# Designing a minibinder against a nitroreductase

An arginine on one of this nitroreductase's helices gave the binding site a prominent positive charge, beside a histidine and a largely nonpolar surface rich in leucine. The design set against it was a helical minibinder of 78 residues. Every structure and outcome here was computed, and none rests on an affinity measurement.

Target sequence: MLSIEQRITSVVPSLVEEAATAPSMHNAQPWRFVHRSGTNLLSLYGDPDRAMPVGDPDHRGLHIGCGAALLNLRVAAVHRGWEPVARLLPDHRDPWRLADVRLEDSGNGDSTGLSDLAAAGMARPSTPDT

Starting binder: MRSLEEELREIAEIIEDIRRNAKSERERRLADLYSGIEWGYYAAGKPPPPSIIDFLLRYSKRERNRRVLERIREEKRR

Here is the predicted structure of the unmutated complex.
């Protein structure tokens, strides 16, 4: 009998793999994902060391790429039965912590509005709780 | 009747207006993050959810843009 947090920990690698398929400027892949085991929290960081200092000096491309990765992460979570509740720029003292995503047990609500995207963008065999 | 492409174009324009007129680095960074999110919906050919509209209403200061966002939000409730 796995706890909710243990089930989350087991799926995190696949969520990160899906998030990392997002496009990015110069294919920089300027994101870094952090999950502390035993929690339902998956955090997305921007990694300025991966950004191109000449081609993206104000980090606009970094933030756009990370936004796309965040969407892909949340879509992957919905596909796997989790509700991915996001907070953007959650800590004013850490500007590179771009988002926190809490993975909550999916009810039958579509509070994130991602269910249609997950169904259309992925071959889903069934709908979630309805 | 507004097409999905027109809706996505309007939303992208409003995000750019928020960025252009941003009063803080936080607001600018939020606009750029939302540009990436909106790009994902555009690439998938899917309408953005009401939660994106609610966020944009929080940061849109121009009344014209706010009226556009309110109309889109109302259309999504139907």
């Amino acid at each position: 009998m796995l706890s909710i947090e243990q089930r989350i920990t087991s799926v995190v690698p696949s969520l990160v793999e899906e998030a990392a398929t997002a496009p990015s400027m110069h294919n920089a892949q300027p994101w870094r994902f952090v999950h502390r085991s035993g929690t339902n929290l998956l955090s997305l960081y921007g990694d300025p060391d991966r950004a191109m200092p000449v081609g993206d000096p104000d980090h606009r491309g970094l933030h756009i790429g990370c936004g796309a990765a965040l969407l892909n992460l949340r879509v992957a979570a919905v596909h796997r039965g989790w509700e991915p509740v996001a907070r953007l720029l959650p800590d004013h003292r850490d500007p590179w912590r771009l988002a926190d995503v809490r993975l909550e047990d999916s009810g039958n609500g579509d509070s994130t509005g991602l269910s249609d995207l997950a169904a259309a963008g992925m071959a889903r065999p069934s709908t979630p709780d309805t | 009747m507004r097409s999905l492409e027109e809706e996505l174009r309007e939303i992208a324009e409003i995000i750019e207006d928020i960025r252009r007129n941003a009063k803080s680095e936080r607001e600018r960074r939020l606009a750029d993050l939302y540009s990436g999110i909106e790009w994902g919906y555009y690439a998938a050919g899917k309408p953005p959810p009401p939660s994106i509209i609610d966020f944009l209403l929080r940061y849109s200061k121009r009344e014209r843009n706010r009226r556009v966002l309110e109309r889109i939000r109302e259309e999504k409730r139907r």

The arginine was target R60. It formed salt bridges with E16 on the binder's first helix and D32 on its second. Further along that second helix, binder L33 nestled among target H63, C66, L89 and L98, and binder Y41 reached target L71, L114 and L117.

All replacements were made in the binder. Each mutant was compared with its parent, the best design up to that point.

## R to W at position 19, D to L at position 32, Y to P at position 34

In this model, these replacements appeared to leave the binder far worse at binding. No reliable pose emerged. In the parent, binder R19 had paired with target D58, D32 with target R60, and Y34 had touched target L88. Removing both charges and putting proline inside a helix offered several possible causes.

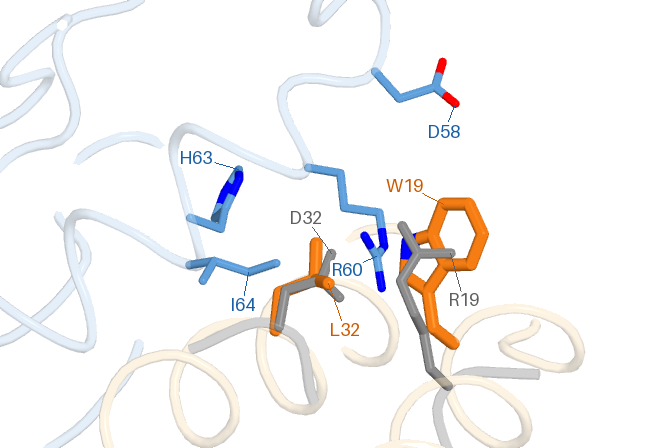
Binder D to L at position 32 and R to W at position 19 near target D58, R60, H63 and I64, with old side chains gray, new ones orange and target residues blue. These views use one predicted model apiece and draw its polar contacts as dashes; the description keeps to bonds found in a majority of the models.

## R to P at position 26, L to G at position 30, L to F at position 33

Against the target, this mutant was predicted to perform far worse than the parent. Position 26 lost its hydrogen bond to the target L89 backbone, and G30 only grazed the leucine patch that L30 had covered. Binder F33 reached additional target residues, including L44 and G67, but binder R29 lost its hydrogen bond to target H63. Proline and glycine probably also weakened the helix.

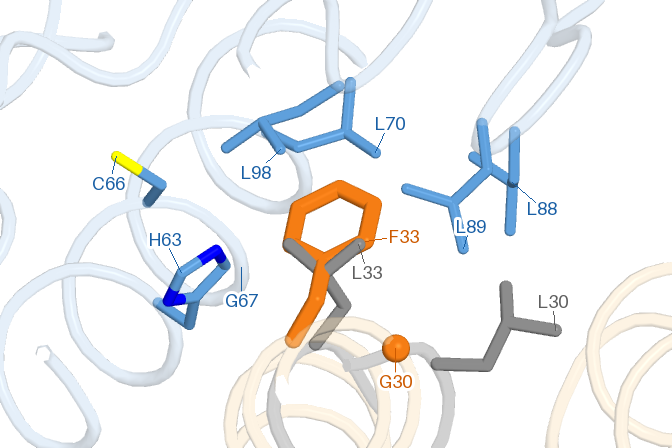
Binder L to F at position 33 and L to G at position 30, with target H63, C66, G67, L88, L89 and L98.

## R to Q at position 28, L to K at position 33

Engineered into the parent, this pair greatly loosened predicted binding. The model could not place the binder with confidence. Binder R28 had only brushed target D58, so the likelier cause was lysine at 33, which would bring a charge into the mostly nonpolar pocket around target C66, L89 and L98.

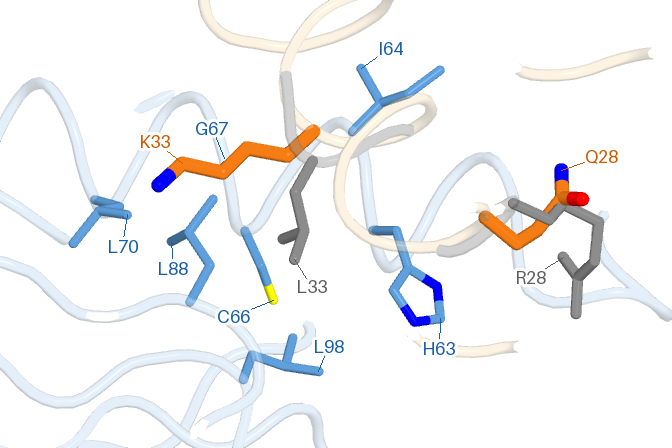
Binder L to K at position 33 and R to Q at position 28, laid onto the parent's pose near target H63, C66, L88 and L98.

## R to K at position 26, G to P at position 36

Predicted affinity fell far below the parent's. No dependable pose remained. Lysine kept the charge of binder R26, which had bonded to the target L89 backbone. The more drastic change was at G36, which had faced target I64, G67 and A68. Proline lacks a backbone NH and may have bent the helix there.

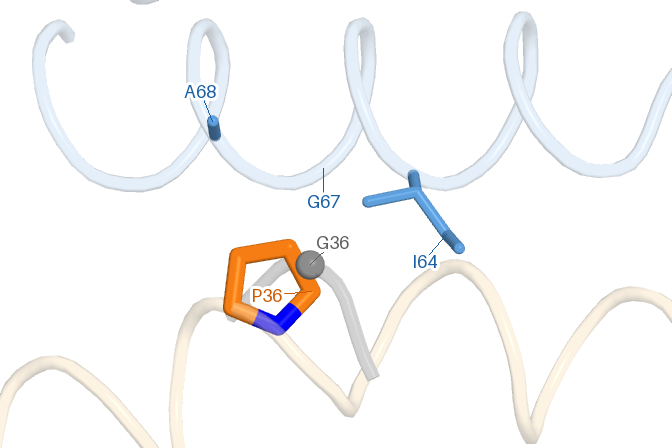
Binder G to P at position 36, opposite target I64, G67 and A68.

## R to Y at position 29, L to V at position 30, D to E at position 32

Under these replacements, the modelled interaction was strongly disfavoured. The binder's placement became uncertain. Binder R29 had hydrogen-bonded to target H63 and the P95 backbone, an arrangement tyrosine would struggle to copy. Valine also shortened the reach toward target L88 and L89, and glutamate lengthened the acid facing target R60, so the blame could not be divided.

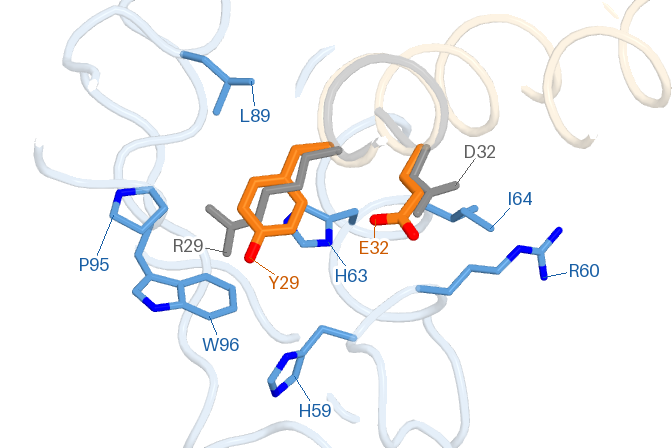
Binder R to Y at position 29 and D to E at position 32, with target R60, H63, L89 and P95.

## E to V at position 38, G to Q at position 40

The computed verdict was beneficial, and this mutant became the parent. Binder G40 had scarcely reached target L71. Glutamine lay against target A68, L71 and M122 and hydrogen-bonded to N72, although binder W39 lost touch with target P23 and I64. Position 38 had no steady contact in either form, so glutamine filling a gap was the likelier source of the gain.

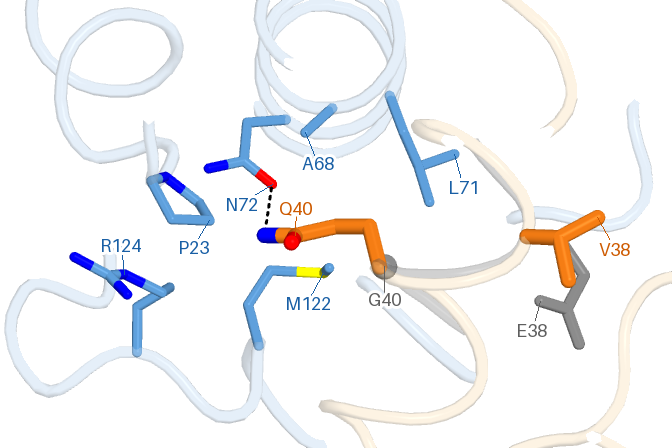
Binder G to Q at position 40 and E to V at position 38, with target A68, L71, N72 and M122.

## R to Y at position 26, A to M at position 44

In this model, the pair appeared to leave binding about the same, and neither replacement was kept. Binder Y26 still rested on target L89, with a hydrogen bond to the backbone of target G121 instead of L89. At position 44, methionine exchanged alanine's contact with target M122 for L71 and V75. These looked like even trades.

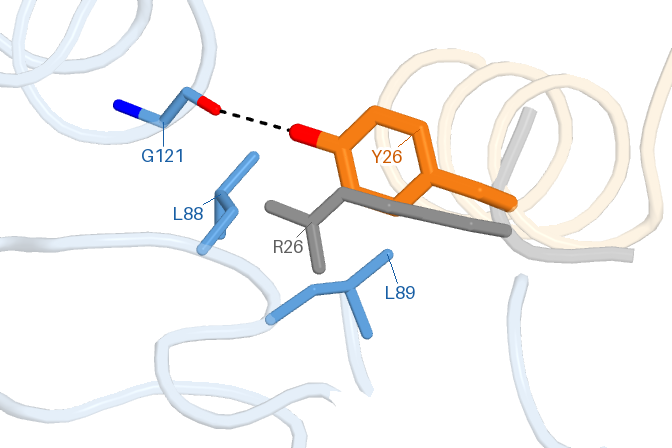
Binder R to Y at position 26, with target L88, L89 and G121.

## L to E at position 30, Y to V at position 34

This mutant was predicted to perform worse than the parent. Binder E30 kept target L89 but let go of L88, which the shorter V34 hardly reached. The target's leucine patch seemed to need broader nonpolar cover than an acid and a valine supplied.

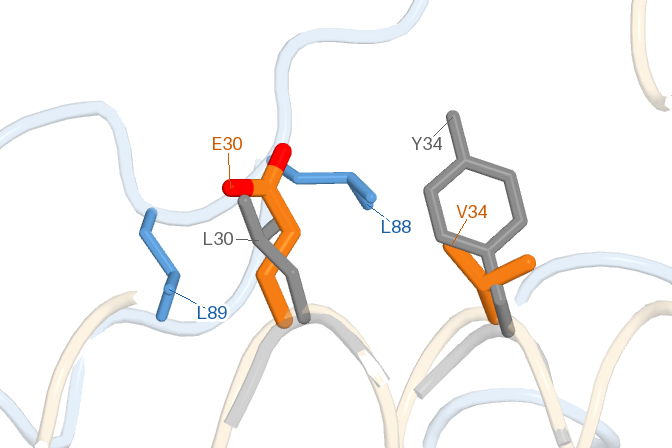
Binder L to E at position 30 and Y to V at position 34, beside target L88 and L89.

## G to A at position 36, Q to G at position 40

Introduced into the parent, these replacements loosened predicted binding. Binder A36 pressed against target I64, G67 and A68, while G40 gave up glutamine's packing and its hydrogen bond to target N72. Binder L33, I37 and Y41 also lost contacts. The result supported a role for Q40, though the added methyl at 36 may have contributed by nudging the helices apart.

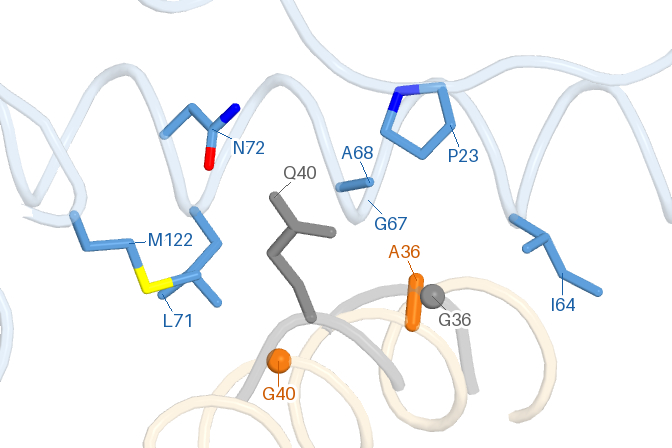
Binder Q to G at position 40 and G to A at position 36, with target I64, G67, A68, L71 and N72.

## E to F at position 16, R to P at position 19, Y to D at position 34

Modelled affinity dropped sharply from the parent's. Binder F16 and P19 both touched target R60, but the salt bridges from these positions to target R60 and D58 were gone. Binder D34 barely met target L88, and the pose shifted, drawing binder Y41 off target L71 and L117. Helix disruption by proline and poorer leucine cover were both plausible causes.

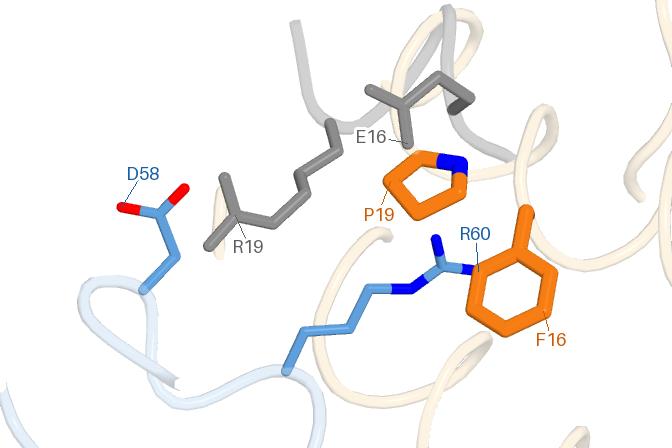
Binder R to P at position 19 and E to F at position 16, near target D58 and R60.

## R to K at position 19, Y to F at position 34, A to G at position 43

With this mutant, the interaction was predicted to be heavily disfavoured. Binder K19 lost arginine's salt bridge to target D58 and its packing on R60, yet kept a positive charge near R60. Binder F34 still touched target L88, and position 43 had no steady contact either way. Uncompensated repulsion and a more flexible helix may have mattered, but the contacts only partly explained so large a loss.

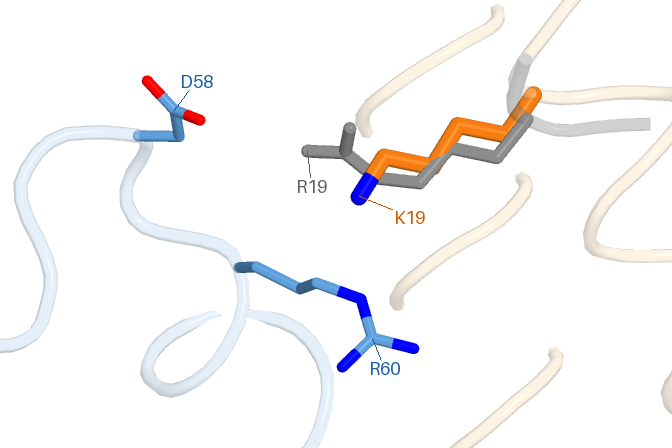
Binder R to K at position 19, near target D58 and R60.

## E to M at position 16, L to Y at position 30, Y to W at position 41

The computed verdict was inconsequential, and the parent stayed. Binder M16 traded the salt bridge with target R60 for packing. Binder Y30 kept both target leucines and hydrogen-bonded to the L88 backbone, while W41 added target R124 and P125 to L71 and L117. Larger aromatics evidently fitted, though their gains may have been offset at position 16.

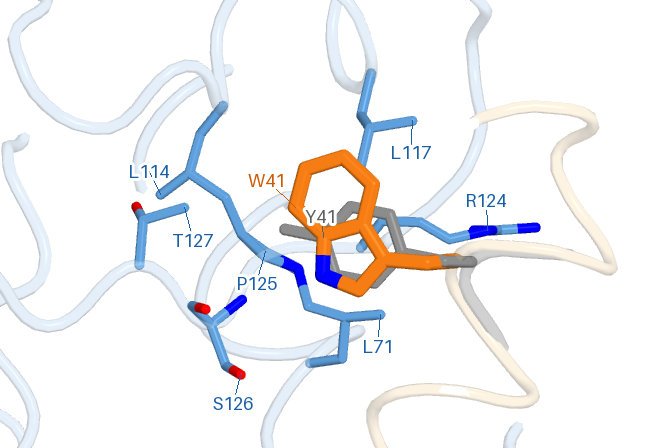
Binder Y to W at position 41, with target L71, L117, R124 and P125.

## R to E at position 26, D to Q at position 32, A to Q at position 44

In this model, the replacements appeared to leave the binder worse at binding. Binder E26 largely withdrew from target L89, and Q32 touched target R60 and H63 without aspartate's salt bridge. Binder Q44 swapped packing on target M122 for a hydrogen bond to N72. The pose moved and binder R19 lost target D58, so the new bond apparently did not repay the lost charge pairs.

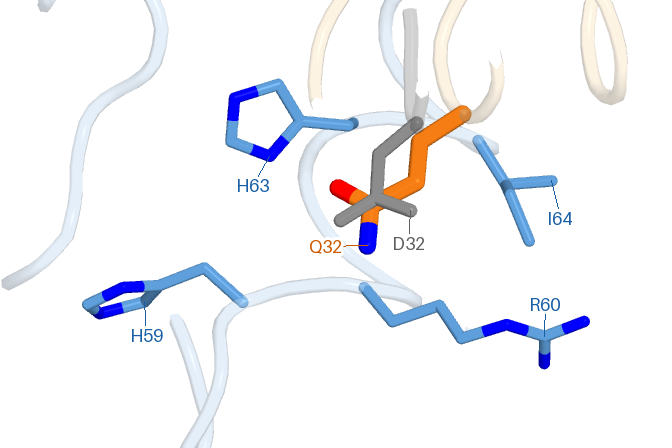
Binder D to Q at position 32, with target H59, R60, H63 and I64.

## L to K at position 8, R to W at position 19, R to Y at position 26

This mutant was predicted to perform better than the parent and took its place. Binder W19 gave up the salt bridge to target D58 but lay against R60 without a repelling charge, and aromatic rings generally suit arginine's flat end. Binder Y26 kept contact with target L89, D32 gained target I64, and position 8 had no steady contact.

Since Y26 had earlier appeared in a neutral mutant, W19 was a plausible contributor, though it was never isolated. Its earlier poor showing probably reflected the accompanying L32 and P34.

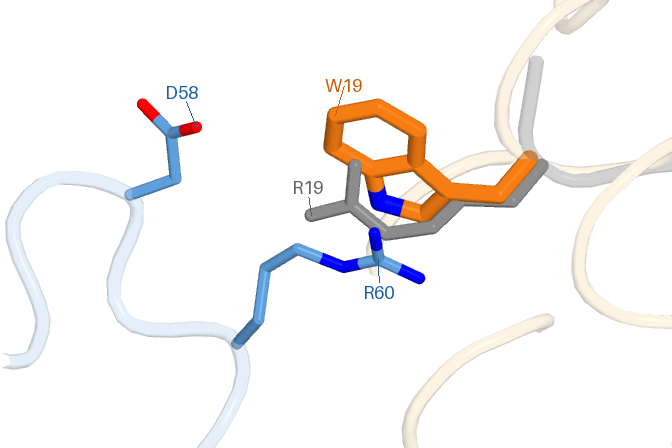
Binder R to W at position 19, beside target D58 and R60.

## D to N at position 32, I to T at position 37, Y to N at position 41

Built into the new parent, these replacements loosened modelled binding. Binder N32 held target R60 by a hydrogen bond instead of a salt bridge. Binder T37 bonded to the backbone of target G67, where isoleucine had packed, and N41 still met target L71, but the pose shifted. Small polar groups seemed poor substitutes for a charge pair and nonpolar bulk.

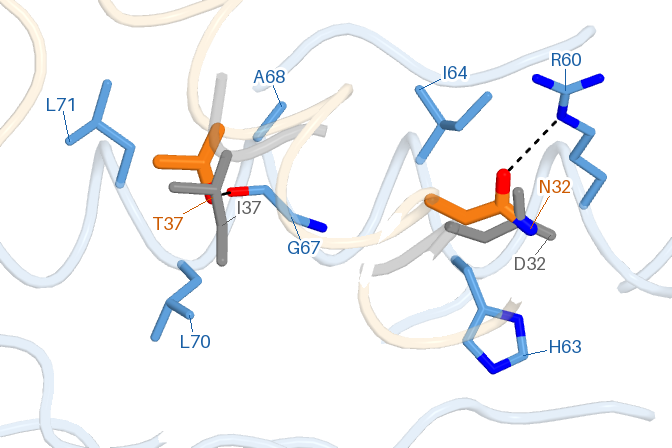
Binder I to T at position 37 and D to N at position 32, with target R60, H63, G67 and L71.

## E to L at position 16, G to I at position 36, A to Y at position 43

Predicted affinity was greatly diminished relative to the parent. No credible pose was found. Leucine removed a salt bridge to target R60, but methionine had done so in a neutral mutant. Crowding was the likelier explanation, with isoleucine facing target I64, G67 and A68, and tyrosine replacing an alanine that had skimmed target M122 and P125.

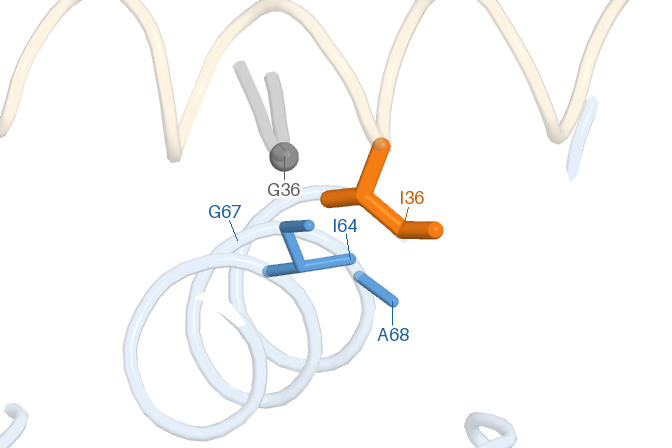
Binder G to I at position 36, facing target I64, G67 and A68.

## L to M at position 33, Y to E at position 41

Under this pair, the computed interaction was disfavoured. Binder M33 stayed in the pocket but exchanged target L89 for G67, and E41 set a charge against target L71. The pose shifted and binder K46 left target L117. Either the altered pocket fit or the lost aromatic ring could have been responsible.

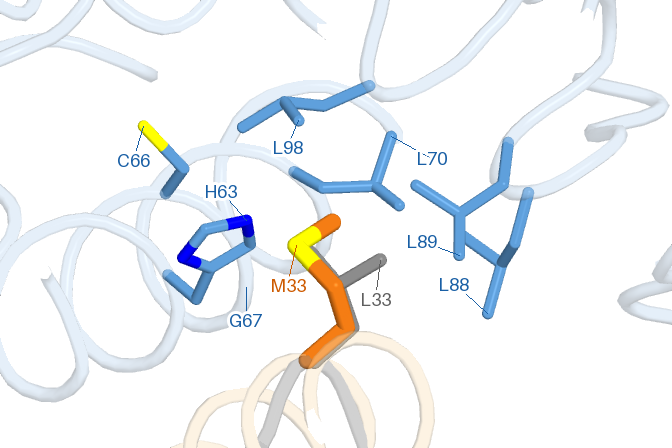
Binder L to M at position 33, among target H63, C66, G67, L88, L89 and L98.

## E to D at position 16, Y to M at position 26

The predicted effect was negligible, so the parent was retained. Binder D16 preserved the salt bridge to target R60 despite its shorter reach. Binder M26 made only glancing contact with target L89, while binder Y41 and P49 picked up target T112. Both replaced positions appeared to allow some latitude.

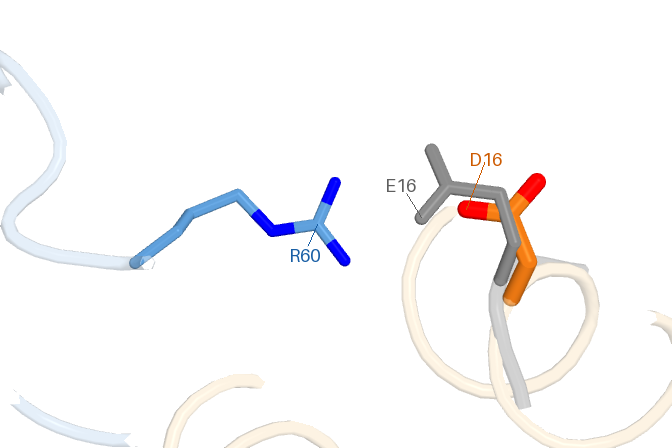
Binder E to D at position 16, beside target R60.

## D to S at position 32, G to L at position 36, I to L at position 37

In this model, the replacements appeared to leave the binder much worse at binding. The model settled on no trustworthy pose. Serine removed the charge facing target R60, and L37 reshaped the side chain that had rested on target G67. Leucine at 36 probably crowded the target helix, as isoleucine may have done.

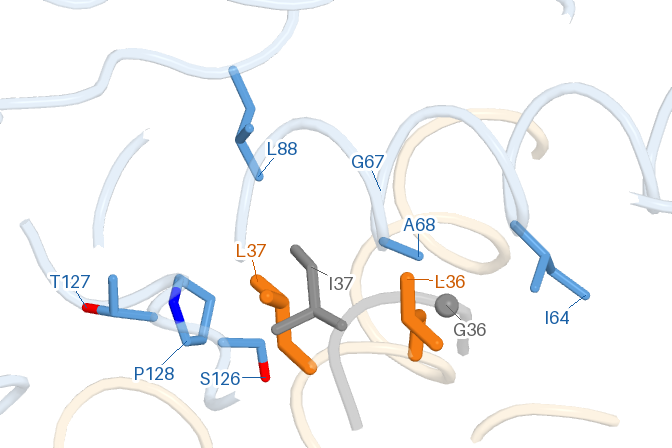
Binder I to L at position 37 and G to L at position 36, near target I64, G67 and A68.

## The overall best design

The best design carried E to V at position 38 and G to Q at position 40, followed by L to K at position 8, R to W at position 19 and R to Y at position 26. It was predicted to bind far better than the starting design, with a confidently modelled interface.

Final binder: MRSLEEEKREIAEIIEDIWRNAKSEYERRLADLYSGIVWQYYAAGKPPPPSIIDFLLRYSKRERNRRVLERIREEKRR

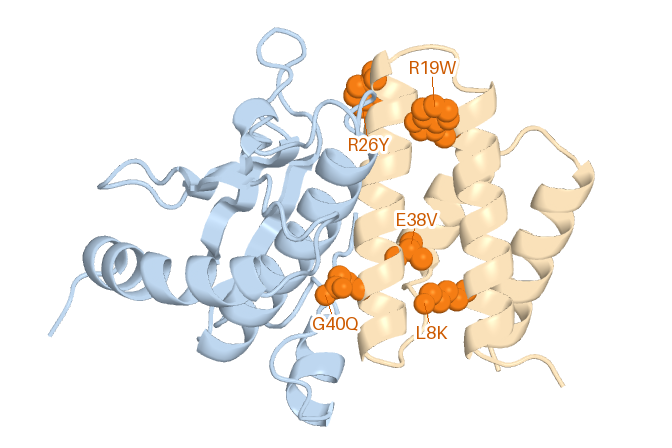
The whole final complex, with the target pale blue, the binder pale orange and side chains that differ from the start as orange spheres.

## What this target wanted from a binder

Because replacements always came in groups, each preference was an inference. Around target R60, the predictions favoured aspartate at binder position 32 and tryptophan at 19, while position 16 accepted either acid or methionine.

In the middle of the site, they favoured binder R29 bonding to target H63 and the P95 backbone, and L33 in the nonpolar pocket. Target L88 and L89 were best covered by leucine or tyrosine at binder position 30 and tyrosine at 34, with more freedom at 26. Along the target helix, the preferred binder residues were glycine at 36, isoleucine at 37, glutamine at 40 to reach target N72, and a large aromatic at 41 against target L71.

The predictions argued against proline within the binder's helices, bulk at position 36, loss of the aspartate at 32, and new charges facing the target's leucines.